# A nanobody against acylphosphatase

The target is acylphosphatase from Bacteria division CPR2: MVKRLHLLVKGDVRGVFYRHHASKKARDLKLTGRIRNEANGDVSISVEGESDALKDFVDWAWEGSPMAEVADVDTTESEAISEFEDFQII

Our starting nanobody, numbered sequentially along its chain: QVQLQESGGGLVQAGGSLRLSCAASGSVFRINLMGWYRQAPGKEREFVAAINLSDKTGYADSVKGRFTISRDNAKNTVYLQMNSLKPEDTAVYYCAVDPTLSIDSVYWGQGTQVTVSS

Predicted structure:
Amino acid sequence: MVKRLHLLVKGDVRGVFYRHHASKKARDLKLTGRIRNEANGDVSISVEGESDALKDFVDWAWEGSPMAEVADVDTTESEAISEFEDFQII
Amino acid sequence: QVQLQESGGGLVQAGGSLRLSCAASGSVFRINLMGWYRQAPGKEREFVAAINLSDKTGYADSVKGRFTISRDNAKNTVYLQMNSLKPEDTAVYYCAVDPTLSIDSVYWGQGTQVTVSS
């Protein structure tokens, strides 16, 4: 079942290659979406794909990149709208 | 634009050491995030180590205790001291930088070959 998630990742998650590792993980899971650094230090992600792959992606988001210290991952689910053709860092 | 110059690769016997260097040049005064990735034949590129402007470091589990990353901010240069090398460390090592942590993506060097013989 294809779903859409929005993740807001909080913690020490900038300056740690977080977006790069997230992009790699999403592509490995055949997920589409986009990821950005927020001005307040958070990282936001919009991601669409199979529900099992999204679950694995959320599990990864709590781990983060090797240097990341993830404090929280706020996840919101919505209907997939096929917004994305790939996974982009913005 | 950031240009990256890697050096220090080569052939070494198992148990030996190498030191990699990567100098970043261009119009950027200070690079925020610098690091190393590696790619062995038939495998995907993998994280090795990184260091940011706050001197926070991170290492892949496979290299912890053997590799040490450091930087010289005046030269925008990152170093990777690789000790107790193993044949499984054989790979092309790529310098990677994220200069400003903005919309720009990671810049990559051309790579330097490290070969560890048994």

Every structure and binding outcome here is a computational prediction, and none has been measured.

## CDR3 and CDR2 at the target's loops

We begin with L101H and I103L, in CDR3. They yield a binder predicted to grip the target far less firmly than the template, our best design so far. In the template, L101 rests on target G15 and makes a backbone hydrogen bond to target N37, while I103 lies against target I90. The mutant has no reliable pose, so we cannot trace its contacts or blame either swap. We keep the starting sequence.

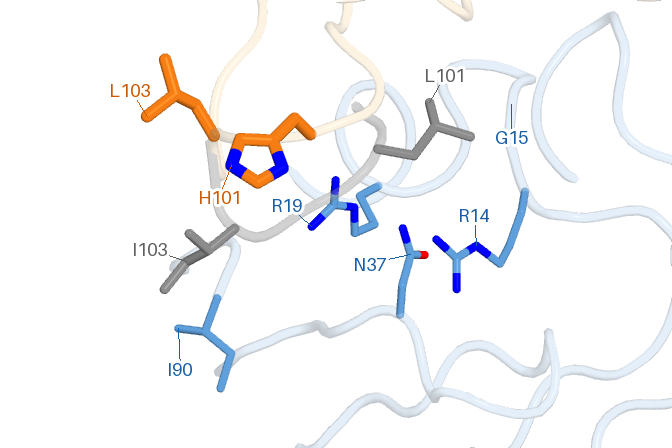
L101H and I103L laid onto the template's pose near target R14, G15, R19, N37 and I90, with old side chains gray, new ones orange and target residues blue. The close-ups each come from a single predicted structure, whose polar contacts are dashed; the description keeps to bonds found in a majority of the models.

With K56V and T57M, in CDR2, affinity will probably decrease. K56 forms salt bridges with target D12 and E69, lies along target M67 and hydrogen-bonds to its backbone. Valine, short and uncharged, only grazes M67, as does position 57 before and after its swap. Losing the positive charge at this acidic patch is the likely cost, and the template stands.

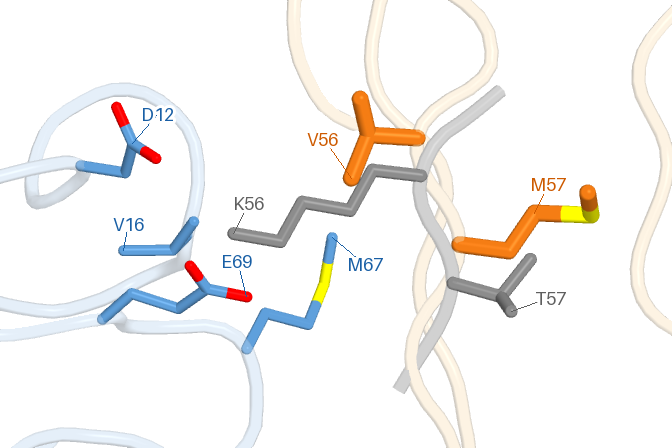
K56V and T57M beside target D12, V16, M67 and E69.

Given S102A, back in CDR3, we would expect essentially unaltered binding. Serine and alanine both hydrogen-bond to target R19 through their backbone, which suggests that the hydroxyl adds little. With nothing gained, we keep serine.

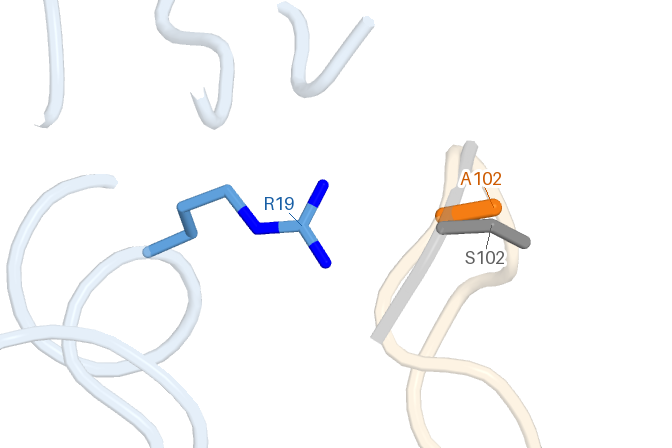
S102A beside target R19.

L101D with S102G gives a binder predicted to hold the target less firmly. D101 keeps the backbone bond to target N37 but gives up leucine's contact with G15, and G102 loses the bond to target R19. The binder's D98 gains contact with target F17, while its N52 lets go of the G15 backbone. Glycine may loosen the loop, though we cannot separate the swaps. Neither is kept.

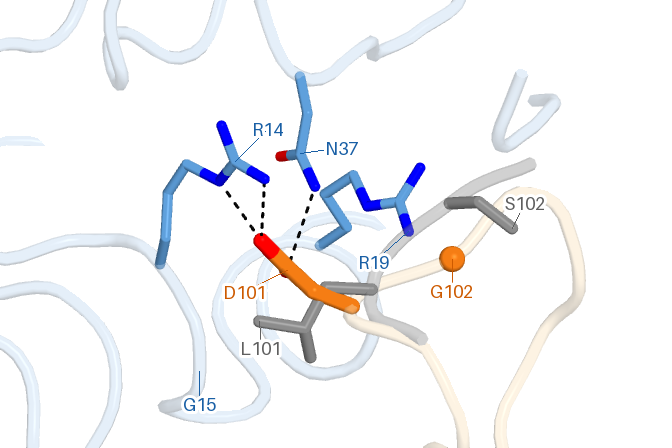
L101D and S102G near target R14, G15, R19 and N37.

## CDR2 and the acidic patch

Now take N52K in CDR2 and D104E in CDR3. With this pair, affinity will probably increase. N52 hydrogen-bonds to the target's G15 backbone; the longer, positive K52 instead reaches target D12 and E69 with salt bridges, lies along M67 and bonds to its backbone. Position 104 goes from brushing target R19 to making a backbone hydrogen bond with it.

The binder's L33, Y37 and A50 each give up some packing, but its D98 settles against target G15 and bonds to the backbone of V16 and F17. Either swap could contribute, and both enter the new template.

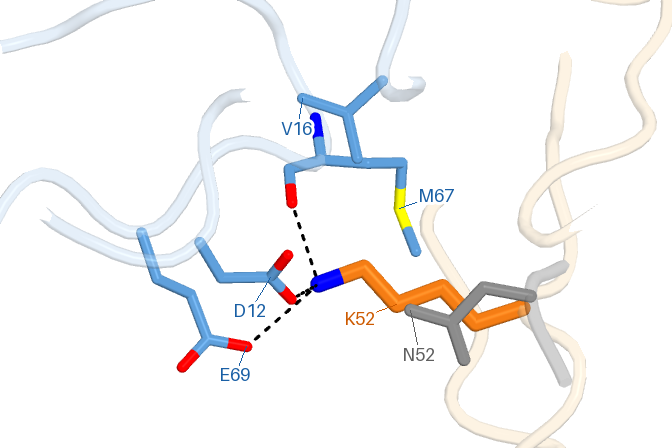
N52K near target D12, V16, M67 and E69, with the old binder laid onto the new pose.

For K56R, the model expects much the same binding. In this template, K56 pairs only with target E69, and arginine preserves that salt bridge. Either positive side chain seems to serve, so lysine stays.

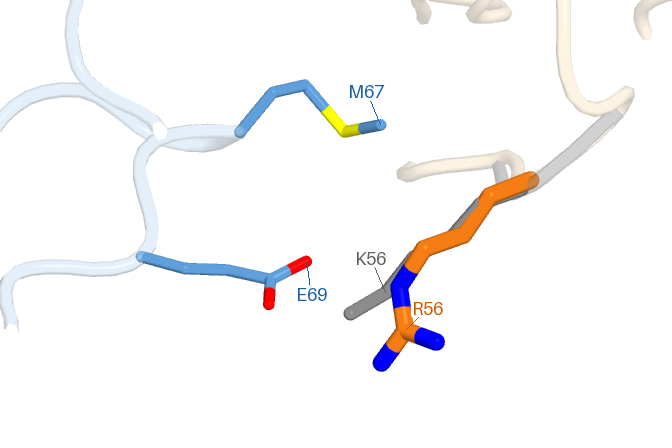
K56R beside target M67 and E69.

## CDR3 and the helix around target R19

A96Y and I103L, both in CDR3, yield a binder predicted to grip far less firmly. The template sets little A96 against target F17, and I103 against target I90. This mutant cannot be placed with confidence. It shares I103L with the earlier mutant that had the same trouble, which makes that swap suspect, although it has not appeared alone. We keep the template.

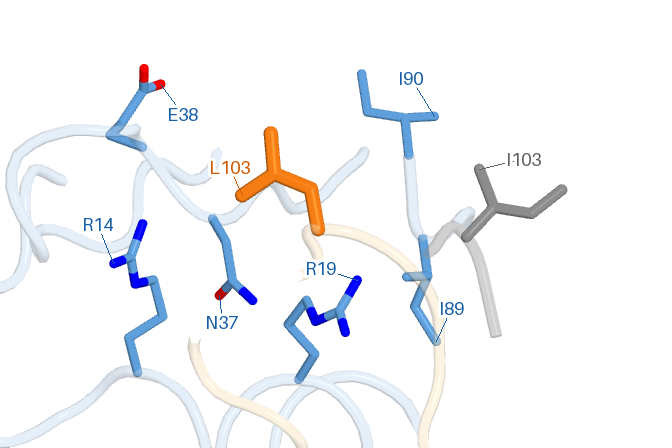
I103L laid onto the template's pose near target R14, R19, N37, I89 and I90.

Pair A96Y with E104Q instead, and affinity will probably fall sharply. Tyrosine still contacts target F17, but Q104 loses the backbone bond to target R19 and merely skims I89 and I90. The binder's S105 and V106 come away from target R19 and H20, respectively. Perhaps a ring where a methyl group used to be pushes CDR3 off the helix, though removing the charge at 104 could also matter. Both swaps are dropped.

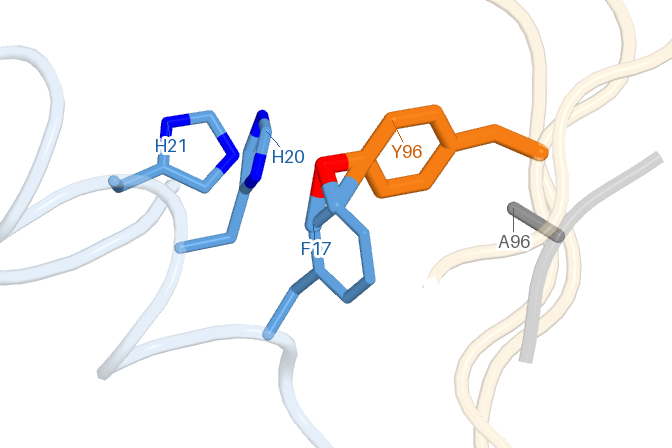
A96Y near target F17, H20 and H21.

Given G58A in CDR2 and S105Y in CDR3, we would expect greatly diminished binding. A58 makes fuller contact with target M67 than glycine does. But where S105 nestles among target R19, H20 and I89, tyrosine retains only I89. Nearby, the binder's S102 loses its bond to R19 and I103 leaves target I90; in CDR2, K52 loses its salt bridge to target E69. Added packing by the binder's Y37 and K56 evidently does not compensate. Crowding at either site is plausible, and the template stays.

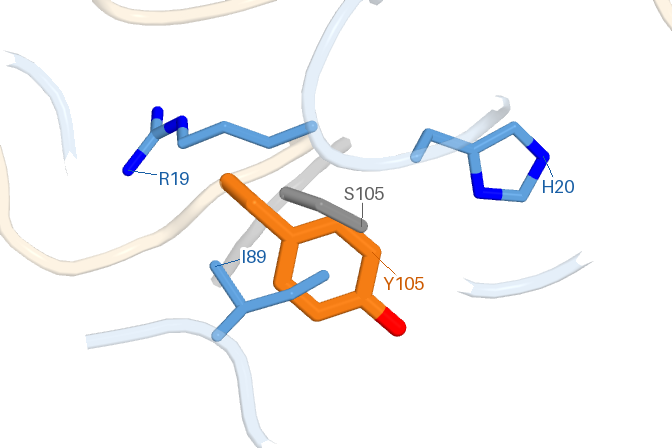
S105Y beside target R19, H20 and I89.

L101D with S105A, within CDR3, produces a binder predicted to grip more firmly. L101 has no steady target contact in this template, whereas aspartate forms a salt bridge with target R14. A105 keeps serine's contacts with target R19, H20 and I89, and framework Y37 regains target H20.

Notice that L101D has now appeared in both a loss and a gain, with different partners and templates. The charge pairing and the small nonpolar side chain may each help. We carry both forward.

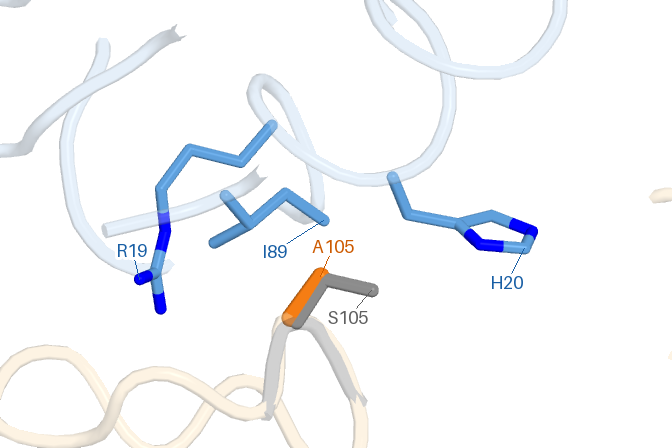
S105A beside target R19, H20 and I89.

With S102G and I103M, affinity will probably drop steeply. G102 keeps the backbone bond to target R19 and adds another to N37. Methionine, however, abandons isoleucine's contact with target I90 and only brushes R14, R19 and N37. The binder's T100 and A105 also lose packing against target R14 and R19, respectively. Two flexible residues may let the loop slip from its seat, and we keep neither.

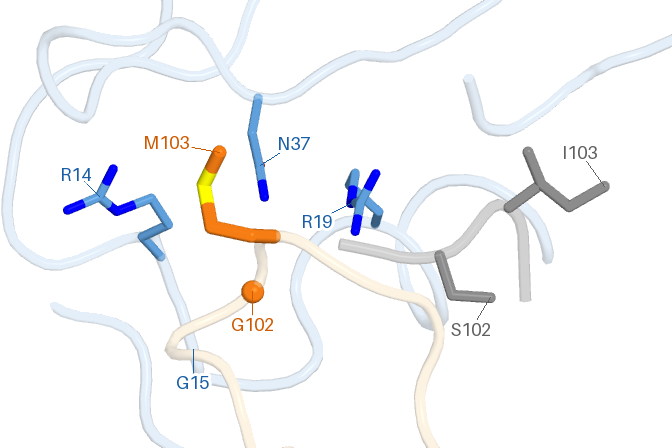
S102G and I103M near target R14, G15, R19 and N37, with the old binder laid onto the new pose.

Given D98A alone, the model expects diminished binding. This CDR3 aspartate accepts hydrogen bonds from the backbone of target V16 and F17 and forms a salt bridge with R19. Alanine still touches target G15 and F17, but can do none of that polar work. The binder's T100 also loses its bond to target N37, and new contacts from N32, A50 and I103 do not make up the difference. We infer that the carboxylate anchors the loop, and D98 stays.

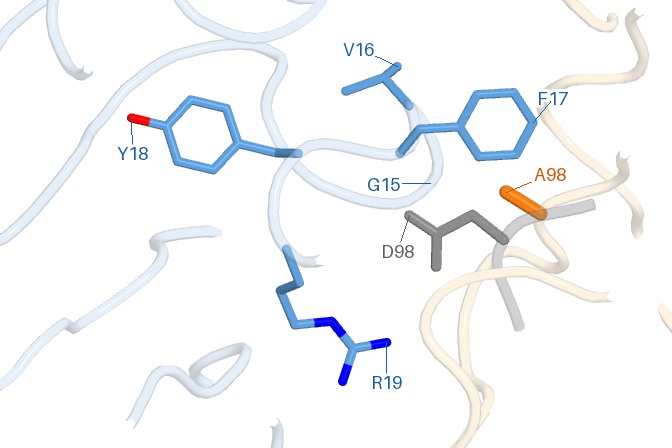
D98A beside target G15, V16, F17, Y18 and R19.

## Around target M67, I90 and R14

L33I, in CDR1, yields a binder predicted to hold the target more firmly. Both side chains sit against target V16, F17 and M67. The binder's A50 picks up M67, while its T100 loses target R14. Isoleucine, branched closer to the backbone, may fit this hydrophobic patch better, but the contacts alone do not explain the gain. This mutant becomes the template.

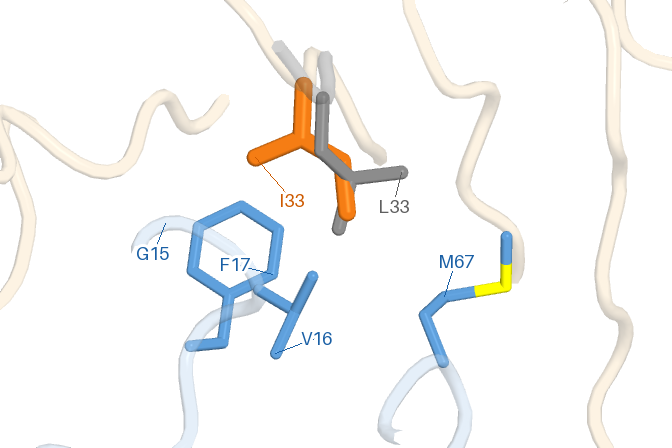
L33I beside target G15, V16, F17 and M67.

With I103P in CDR3, affinity will probably stay about where it is. Proline lies against target I90 just as isoleucine does. Both restrict the backbone more than leucine or methionine, which may be what this position needs. We stay with isoleucine.

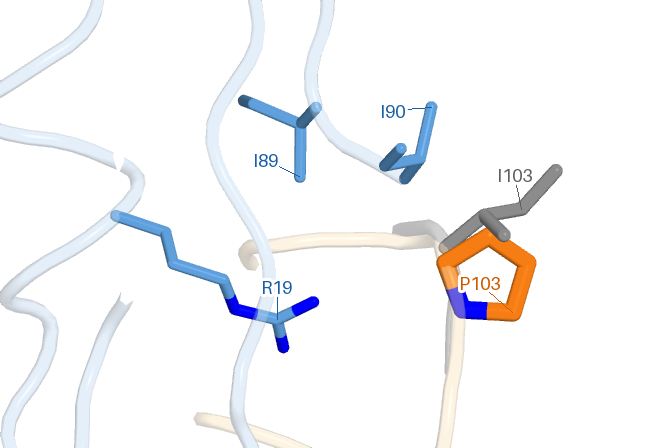
I103P near target R19, I89 and I90.

Given T100E, also in CDR3, we would expect little change in binding. Glutamate keeps threonine's contact with target G15 and its backbone bond to N37, and adds packing and a salt bridge with R14. The binder's I33 also reaches G15. The extra contacts bring no predicted benefit, perhaps because water competes for the charges, so T100 remains.

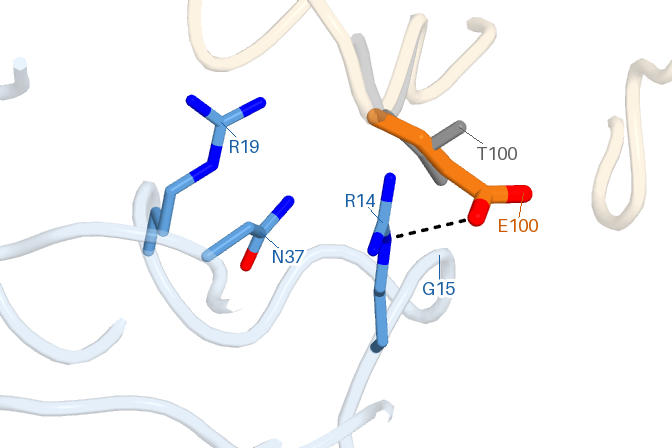
T100E near target R14, G15, R19 and N37.

G58D in CDR2 and S102D in CDR3 give a binder predicted to grip less firmly. Where glycine grazes target M67, D58 presses against both P66 and M67. D102 simply keeps the backbone bond to target R19. The binder's K56 and T100 gain packing, but Y37 loses some against target H21, and K52 loses its salt bridge to target E69. That bridge also disappeared in the G58A mutant, hinting that a side chain at 58 disturbs CDR2. We keep the template.

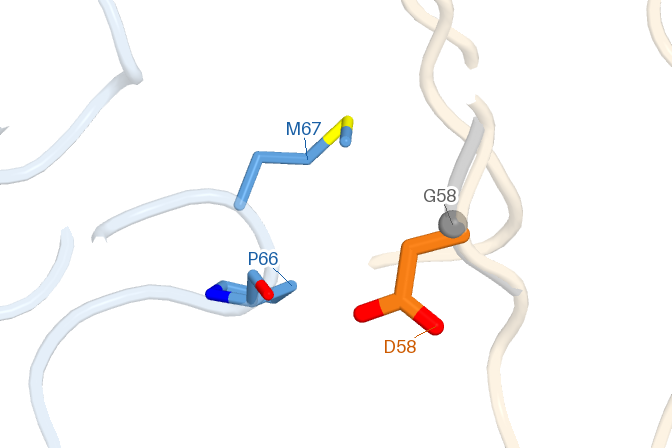
G58D beside target P66 and M67.

## The whole interface

Our best design carries L33I, N52K, L101D, D104E and S105A. It has a confidently modelled interface and is predicted to bind far better than the start.

Its sequence is: QVQLQESGGGLVQAGGSLRLSCAASGSVFRINIMGWYRQAPGKEREFVAAIKLSDKTGYADSVKGRFTISRDNAKNTVYLQMNSLKPEDTAVYYCAVDPTDSIEAVYWGQGTQVTVSS

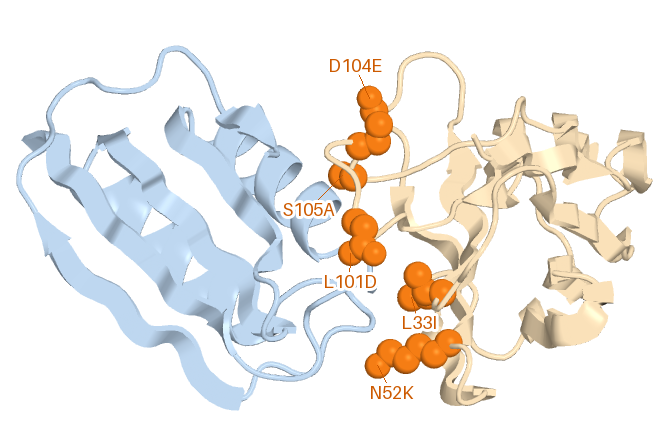
The final complex, with the target pale blue, the binder pale orange and side chains that differ from the start as orange spheres.

So what does this target want? The predictions favor hydrophobic cover for its V16, F17 and M67, with isoleucine preferred to leucine at binder position 33. They favor positive charge facing its D12 and E69, supplied by K52 and by lysine or arginine at 56. They also favor the binder's D98, whose carboxylate meets target R19 and the backbone of V16 and F17.

The rest of CDR3 appears to depend on shape. Backbone bonds run from binder 100 to target N37, and from 102 and 104 to target R19. The favored side chains are small at 96 and 105, with isoleucine or proline at 103 against target I90. Acid near target R14 is less clearly useful: T100E changes little, and D101's salt bridge is not among the final design's steady contacts. The binder's Y37, E44, F47, V106 and W108, never varied here, contact the target's helix and P66.

Above all, the predictions argue against removing the carboxylate at binder position 98. More tentatively, since these swaps came in pairs, they argue against valine at 56, tyrosine at 96 or 105, glycine at 102, leucine or methionine at 103, and replacing the glycine at 58.